The target was an NfeD-like C-terminal domain-containing protein from Mycobacteriales, possibly just one domain of it. Its site combined a surface of strands with neighboring loops, including a long stretch near the C-terminus.

The target sequence was: MEDPVLGSTGKLTSPIRGAGMLGEVLVAIRGGTELYIARSTEPLDAGTTVLVVTVHPGRIVDVVPWIPLDLGPGGDISK

The binder, a nanobody, started as: QVQLVETGGGLVQPGGSLRLSCTASGFTFRDYIMNWVRQAPGKGLEWLSSISARSGRTLYADSVKGRFTISRDNAKNTLYLQMNSLQPDDTAVYFCAKQTPLPGGFYRPYWGQGTQVTVSS

Structure prediction before any mutation:
């Protein structure tokens, strides 16, 4: 995947109140985090884990909720 | 080093079926959530399905629910996507992805190179 932001995950630091509204997302890239402007077609609360599905000019990204089922040995469900 | 290799893509007629495989190496496959994601020409990424490491728990996007089935064989380090009732809108590059937890509640996905699926008359 050639764009390092596309397909990265992040965490919303502010809510997105719906389509046409903006929020803020910390995206995990390059071993750290970087702040982007976030758009979503649905309302999303701050703290939501998201996947970056589109990258736009101006540090703007489209995001969707990203829900892991489990994270490692012995765990198969989210806690 | 993590490696994910997708195979099984190709050209299929509308209504047809394909089974994609993703062979994993460089990590303990049975310990990680695996995902299928696609990208249609000129479009953003679309998450399709996730499967738990060992419990058989699965999730699907509404767009593919009932038509696609995710599965895994931990003994063979292989993830599968059975795709039935394919339509032209399913034309895309299909990626498998490993989800790796990071400190602070973040995740680092690792992607394969993808396999092309084309649904056309």
């Amino acid at each position: 995947m050639e764009d390092p932001v596309l397909g990265s995950t992040g965490k919303l630091t502010s809510p997105i109140r719906g389509a046409g509204m903006l929020g803020e997302v910390l995206v995990a890239i390059r071993g750290g985090t970087e702040l982007y402007i976030a758009r979503s077609t649905e309302p999303l609360d701050a703290g939501t884990t998201v996947l970056v599905v589109t990258v736009h000019p101006g540090r703007i990204v489209d995001v969707v909720p990203w829900i892991p089922l489990d994270l490692g040995p012995g765990g198969d469900i989210s806690k | 080093q993590v490696q994910l290799v997708e195979t099984g893509g190709g050209l299929v007629q509308p209504g047809g079926s394909l089974r994609l495989s993703c062979t994993a190496s460089g990590f303990t496959f049975r310990d990680y959530i695996m995902n299928w994601v696609r990208q249609a020409p000129g479009k953003g990424l679309e998450w399709l399905s996730s499967i738990s490491a060992r419990s058989g728990r699965t999730l699907y996007a509404d767009s593919v629910k009932g038509r696609f089935t995710i599965s895994r064989d931990n003994a063979k380090n292989t993830l599968y996507l059975q795709m039935n009732s394919l339509q032209p809108d399913d034309t895309a590059v299909y990626f498998c992805a490993k989800q790796t937890p990071l400190p602070g509640g973040f995740y680092r996905p690792y992607w394969g190179q993808g396999t092309q699926v084309t649904v056309s008359s």

Everything said here about structures and binding came from computational prediction, with nothing measured. Residues are numbered sequentially along each chain, without an antibody scheme.

At the start, the binder's CDR3 lay against the target around Thr9, its framework met Val53 and Trp66, and its CDR2 reached Leu69 and Asp76. Each round made substitutions in the best design so far, which we'll call the baseline.

Round one was S50L, at a CDR2 serine with no consistent target contact. With it introduced, predicted affinity fell. No reliable pose emerged, so we can only guess that leucine was too bulky.

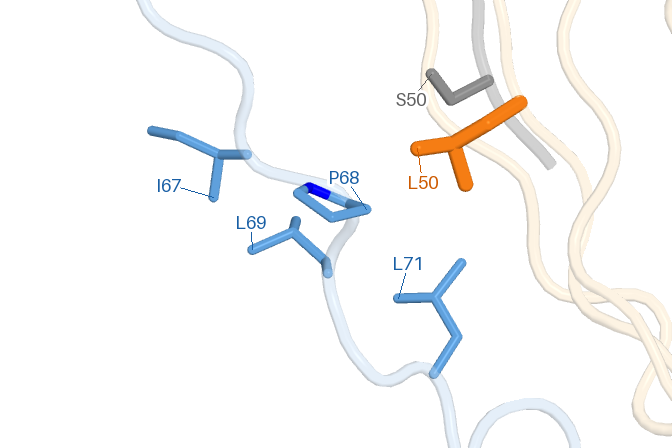
S50L is shown near target Ile67, Pro68, Leu69 and Leu71, with the old side chain gray, the new one orange and target residues blue. In every panel, a dashed line is a polar contact in that particular model; a bond that most other predictions lack is treated as absent in the text.

Round two was N35V+R57Y. The binder's Asn35 had rested on target Trp66, while its Arg57 grazed Leu69. The pair weakened predicted binding. The complex could not be placed with confidence, and neither substitution could be singled out.

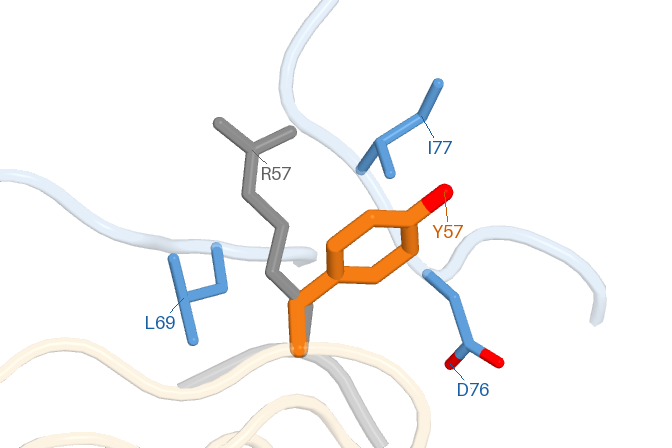
R57Y is laid onto the earlier design's pose, beside target Leu69, Asp76 and Ile77.

Round three, P109F, replaced a CDR3 proline lying against target Ser8 and Thr9. What we got was an improvement in predicted binding, and a new baseline. Phe109 kept Thr9 and reached Trp66, suggesting that the larger nonpolar ring bridged the two. Elsewhere, binder Tyr107 also met Trp66, and Arg57 gained a hydrogen bond to the backbone of target Asp70.

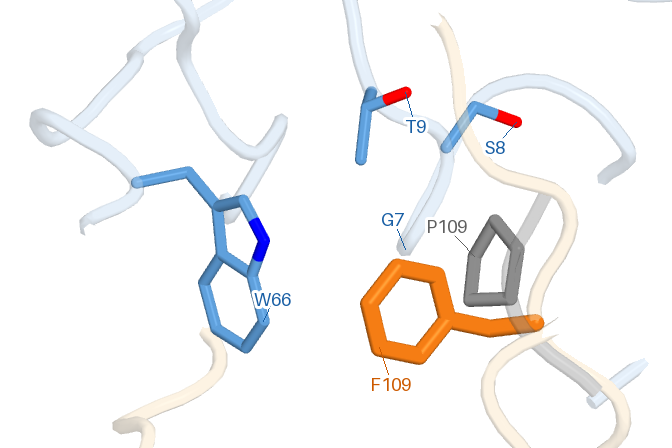
P109F is shown with target Gly7, Ser8, Thr9 and Trp66.

Round four, F109S, exchanged that ring on Thr9 and Trp66 for a small polar group. Relative to the baseline, it seemed to disfavor the modelled complex. Ser109 hydrogen-bonded to the backbone of target Gly7, apparently too little to repay the lost packing.

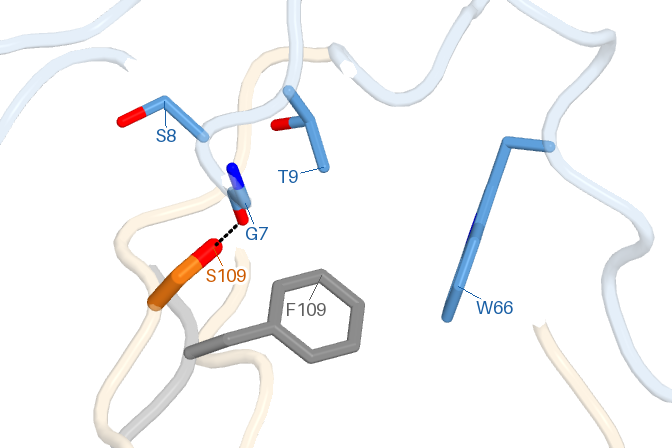
F109S is shown with target Gly7, Ser8, Thr9 and Trp66.

Round five was S52A+R57F, in CDR2. Ser52 had only brushed target Leu69, whereas Arg57 leaned on Leu71 and held Asp70 through a salt bridge and a hydrogen bond. With both introduced, predicted affinity fell sharply. There was no dependable pose. Phenylalanine could not supply arginine's polar bonds, though either substitution might have contributed.

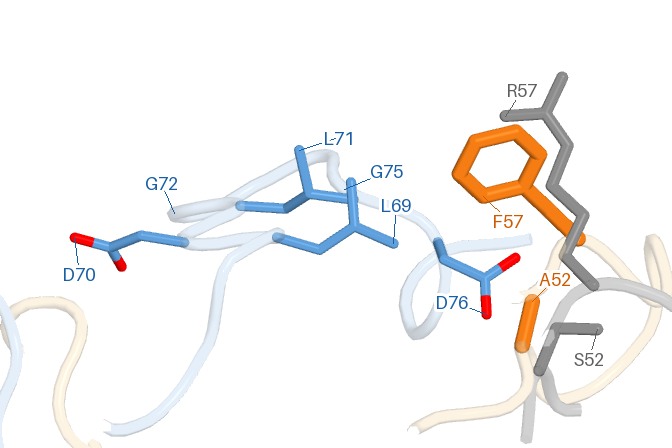
S52A+R57F is shown with target Leu69, Asp70, Leu71 and Asp76.

Round six was Q99N+F106L, in CDR3. Gln99 had touched target Trp66, and Phe106 had covered Gly10, Lys11, Leu26, Ala28 and Thr33. The pair greatly weakened predicted binding. With the pose uncertain and two side chains shortened together, the cause stayed open.

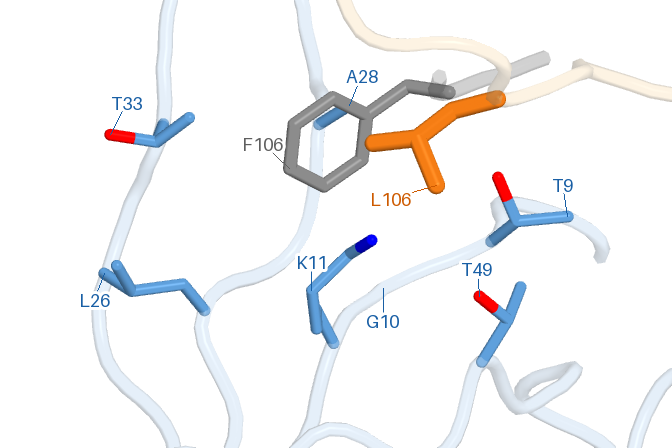
F106L is shown with target Gly10, Lys11, Leu26, Ala28 and Thr33.

Round seven, R57H, changed only the arginine on target Asp70 and Leu71. What followed was a steep decline in computed binding, with no trustworthy pose. Histidine, shorter and mostly neutral, probably lacked the reach or charge for this loop.

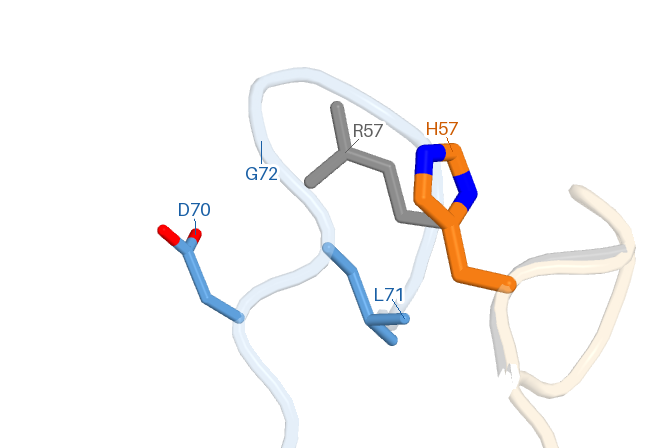
R57H is laid onto the earlier design's pose, beside target Asp70, Leu71 and Gly72.

Round eight, R57G, removed that same side chain from Asp70 and Leu71 altogether. It seemed to disfavor complex formation in the prediction. Gly57 merely skimmed target Leu69 and Leu71, again suggesting that arginine's reach was useful.

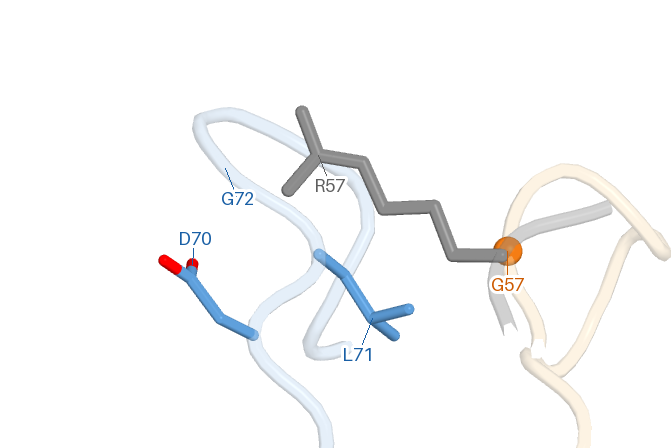
R57G is shown with target Asp70, Leu71 and Gly72.

Round nine, F106E, replaced the ring covering the target patch around Lys11, Leu26 and Ala28. With glutamate there, predicted affinity dropped a long way. No convincing pose remained. Burying a charge on this largely nonpolar patch was probably costly, despite the nearby lysine.

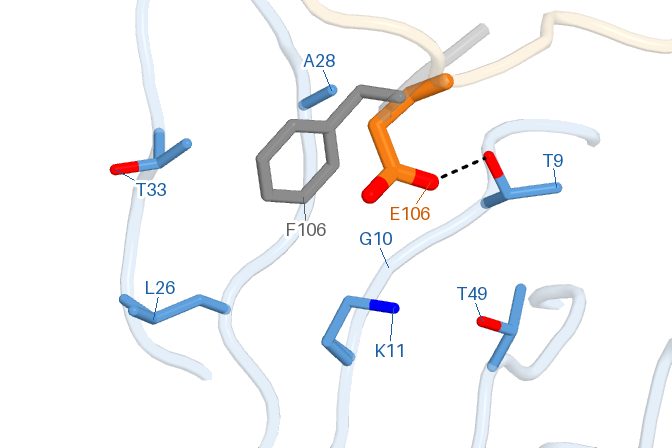
F106E is shown with target Gly10, Lys11, Leu26, Ala28 and Thr33.

Round ten, R57V+F106Y, altered both the arginine on target Asp70 and the phenylalanine over Ala28. Together they greatly weakened computed binding and left the pose unresolved. Since replacing Arg57 alone had already been costly, this said little about tyrosine.

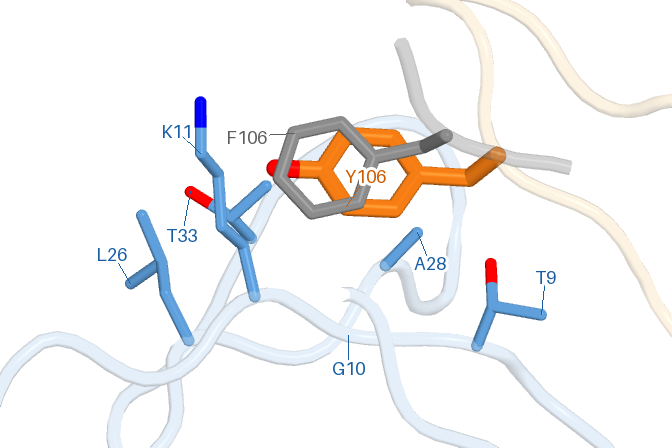
F106Y is shown with target Gly10, Lys11, Leu26, Ala28 and Thr33.

Round eleven was I33W+F106T. Ile33, in CDR1, had sat against target Leu69 and Asp76, and Phe106 on its strand patch. The result was a large decline in predicted binding, again without a reliable pose. Tryptophan may have crowded the loop, or threonine may have covered too little of the patch.

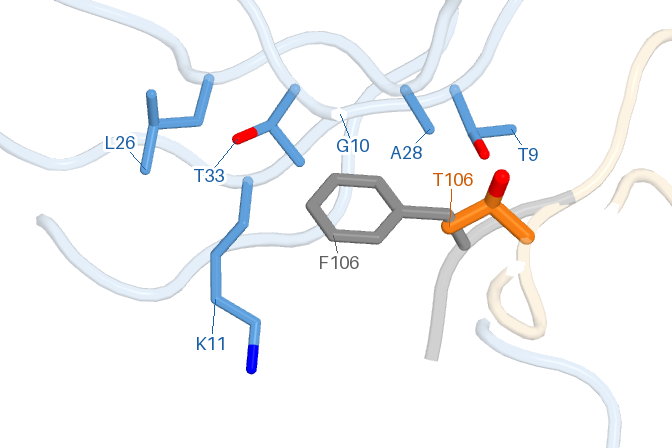
F106T is shown with target Gly10, Lys11, Leu26, Ala28 and Thr33.

Round twelve, F109Y, added a hydroxyl to the ring on target Thr9 and Trp66. Against the baseline, it appeared to disfavor the modelled complex. Tyr109 kept both contacts, reached Leu51, and hydrogen-bonded to Trp66 and, backbone to backbone, Gly7. But the pose shifted, and binder Leu45 lost its backbone bond to target Val53 and its contact with Leu6. Accommodating the hydroxyl may have cost more at the framework than it gained locally.

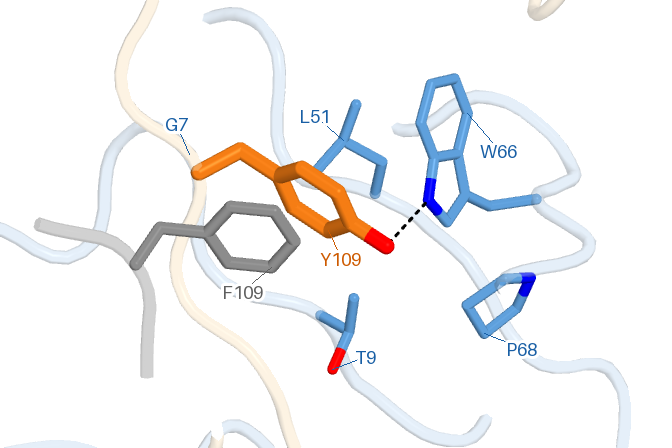
F109Y is shown with target Gly7, Thr9, Leu51 and Trp66.

Round thirteen was G56S+Q99E. Gly56, in CDR2, had no stable target contact, and Gln99 lay on Trp66. With the pair introduced, predicted affinity rose, and both joined the baseline. Ser56 hydrogen-bonded to target Asp76 through backbone and side chain, while Glu99 stayed on Trp66. Binder Arg57 lost its bond to the Asp70 backbone. A better hold on Asp76 was a plausible reason, though this round could not divide the credit.

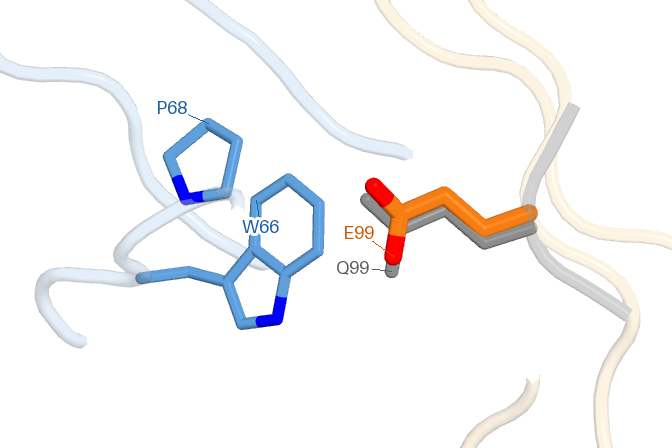
Q99E is shown with target Trp66 and Pro68.

Round fourteen tried F106L by itself, replacing the ring on target Gly10, Lys11, Leu26, Ala28 and Thr33. It strengthened predicted binding and was carried forward. Leu106 gave up Leu26 and Thr33 but added Thr9, and binder Phe109 reached target Leu51. A compact hydrophobic side chain perhaps let CDR3 settle better. The contrast with round six suggested that Asn99, or the different background, had mattered there.

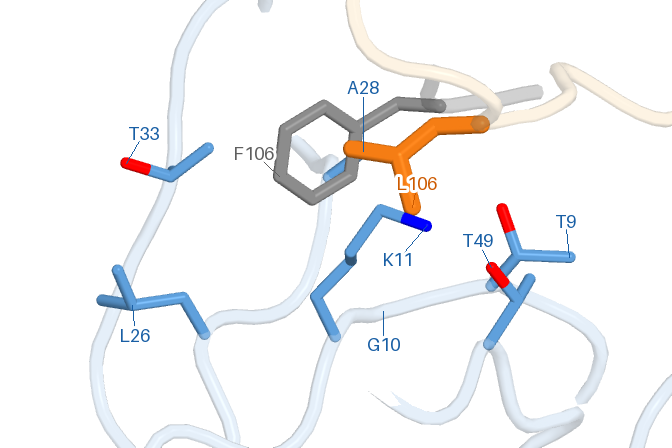
F106L is shown with target Thr9, Gly10, Lys11, Leu26 and Ala28.

Round fifteen, S52G, removed a serine that by then hydrogen-bonded to target Asp76. What we got was a severe decline in predicted binding. Gly52 made only glancing contacts, and binder Ser56 lost both of its bonds to Asp76. Ser52 probably helped organize CDR2 around that aspartate.

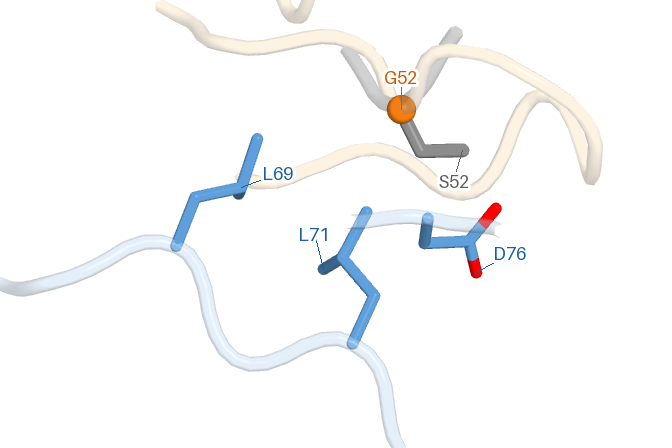
S52G is shown with target Leu69, Leu71 and Asp76.

Round sixteen was I33S+G105D. Ile33 had pressed against target Leu69 and Ser78, while Gly105, in CDR3, scarcely met Lys11 and Thr49. The pair seemed to disfavor the modelled complex strongly. Ser33 hydrogen-bonded to target Asp70, and Asp105 made a salt bridge with Lys11 and a backbone bond to Thr49. Those gains may not have offset losing isoleucine's packing, glycine's flexibility or the bond from the Ser56 backbone to target Asp76.

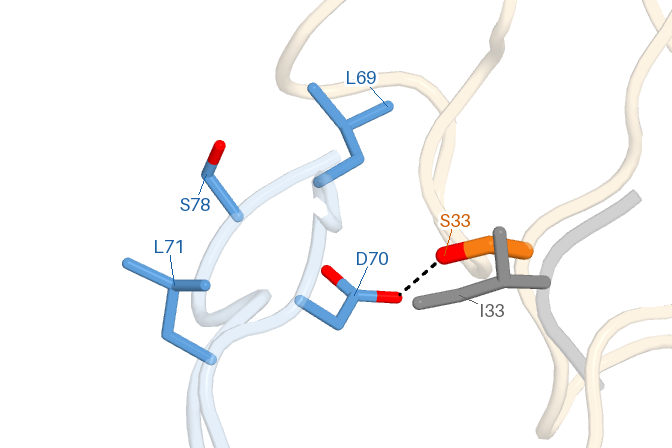
I33S is shown with target Leu69, Asp70, Leu71 and Ser78.

Round seventeen, R54K, changed a CDR2 arginine that lay against target Asp76 and bonded to it through the backbone. With lysine in place, predicted affinity fell. Lys54 made the same contacts, so they did not explain the difference.

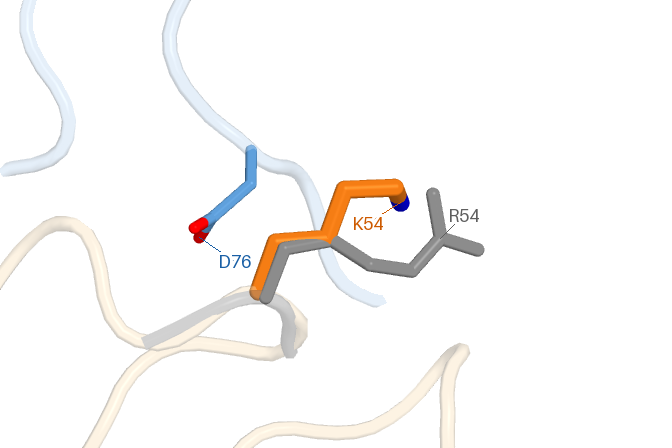
R54K is shown with target Asp76.

Round eighteen, E99Q, restored glutamine where the glutamate only grazed target Trp66 and Ser78. It greatly weakened predicted binding, even though Gln99 settled against Trp66. This isolated a preference for glutamate in this background. Charge may have mattered, but the contacts gave no clear reason.

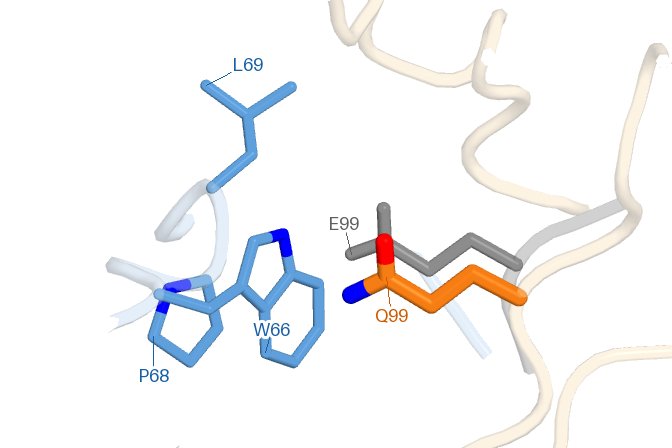
E99Q is shown with target Trp66, Pro68 and Leu69.

The best design was therefore the one from round fourteen, carrying G56S+Q99E+F106L+P109F, and it was predicted to bind far better than the start, with a confidently modelled interface.

Its sequence was: QVQLVETGGGLVQPGGSLRLSCTASGFTFRDYIMNWVRQAPGKGLEWLSSISARSSRTLYADSVKGRFTISRDNAKNTLYLQMNSLQPDDTAVYFCAKETPLPGGLYRFYWGQGTQVTVSS

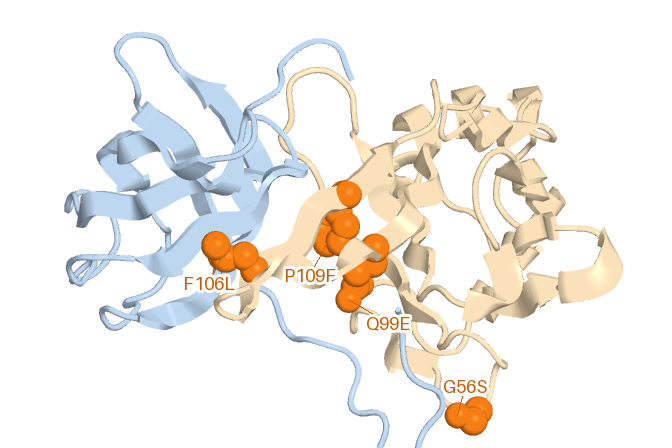
The whole final complex is shown with the target pale blue, the binder pale orange and the side chains that differ from the start as orange spheres.

So what did this target want from a binder? On the strands and Trp66, the predictions favored nonpolar CDR3 side chains: leucine at 106 and phenylalanine at 109, alongside Tyr107. Framework Leu45, Trp47 and Trp111 also carried the interface, though they were never varied. Around target Asp76, the predictions favored small hydrogen-bond donors, with serine at binder position 52 and probably 56. They also favored arginine at 54 and 57 and glutamate at 99, with Ser50 and, less certainly, Ile33 kept against target Leu69.

They argued against leucine at 50, glycine at 52, a negative charge at 106, and serine or tyrosine at 109. More broadly, they disfavored new polar bonds that came at the expense of existing packing or backbone pairing.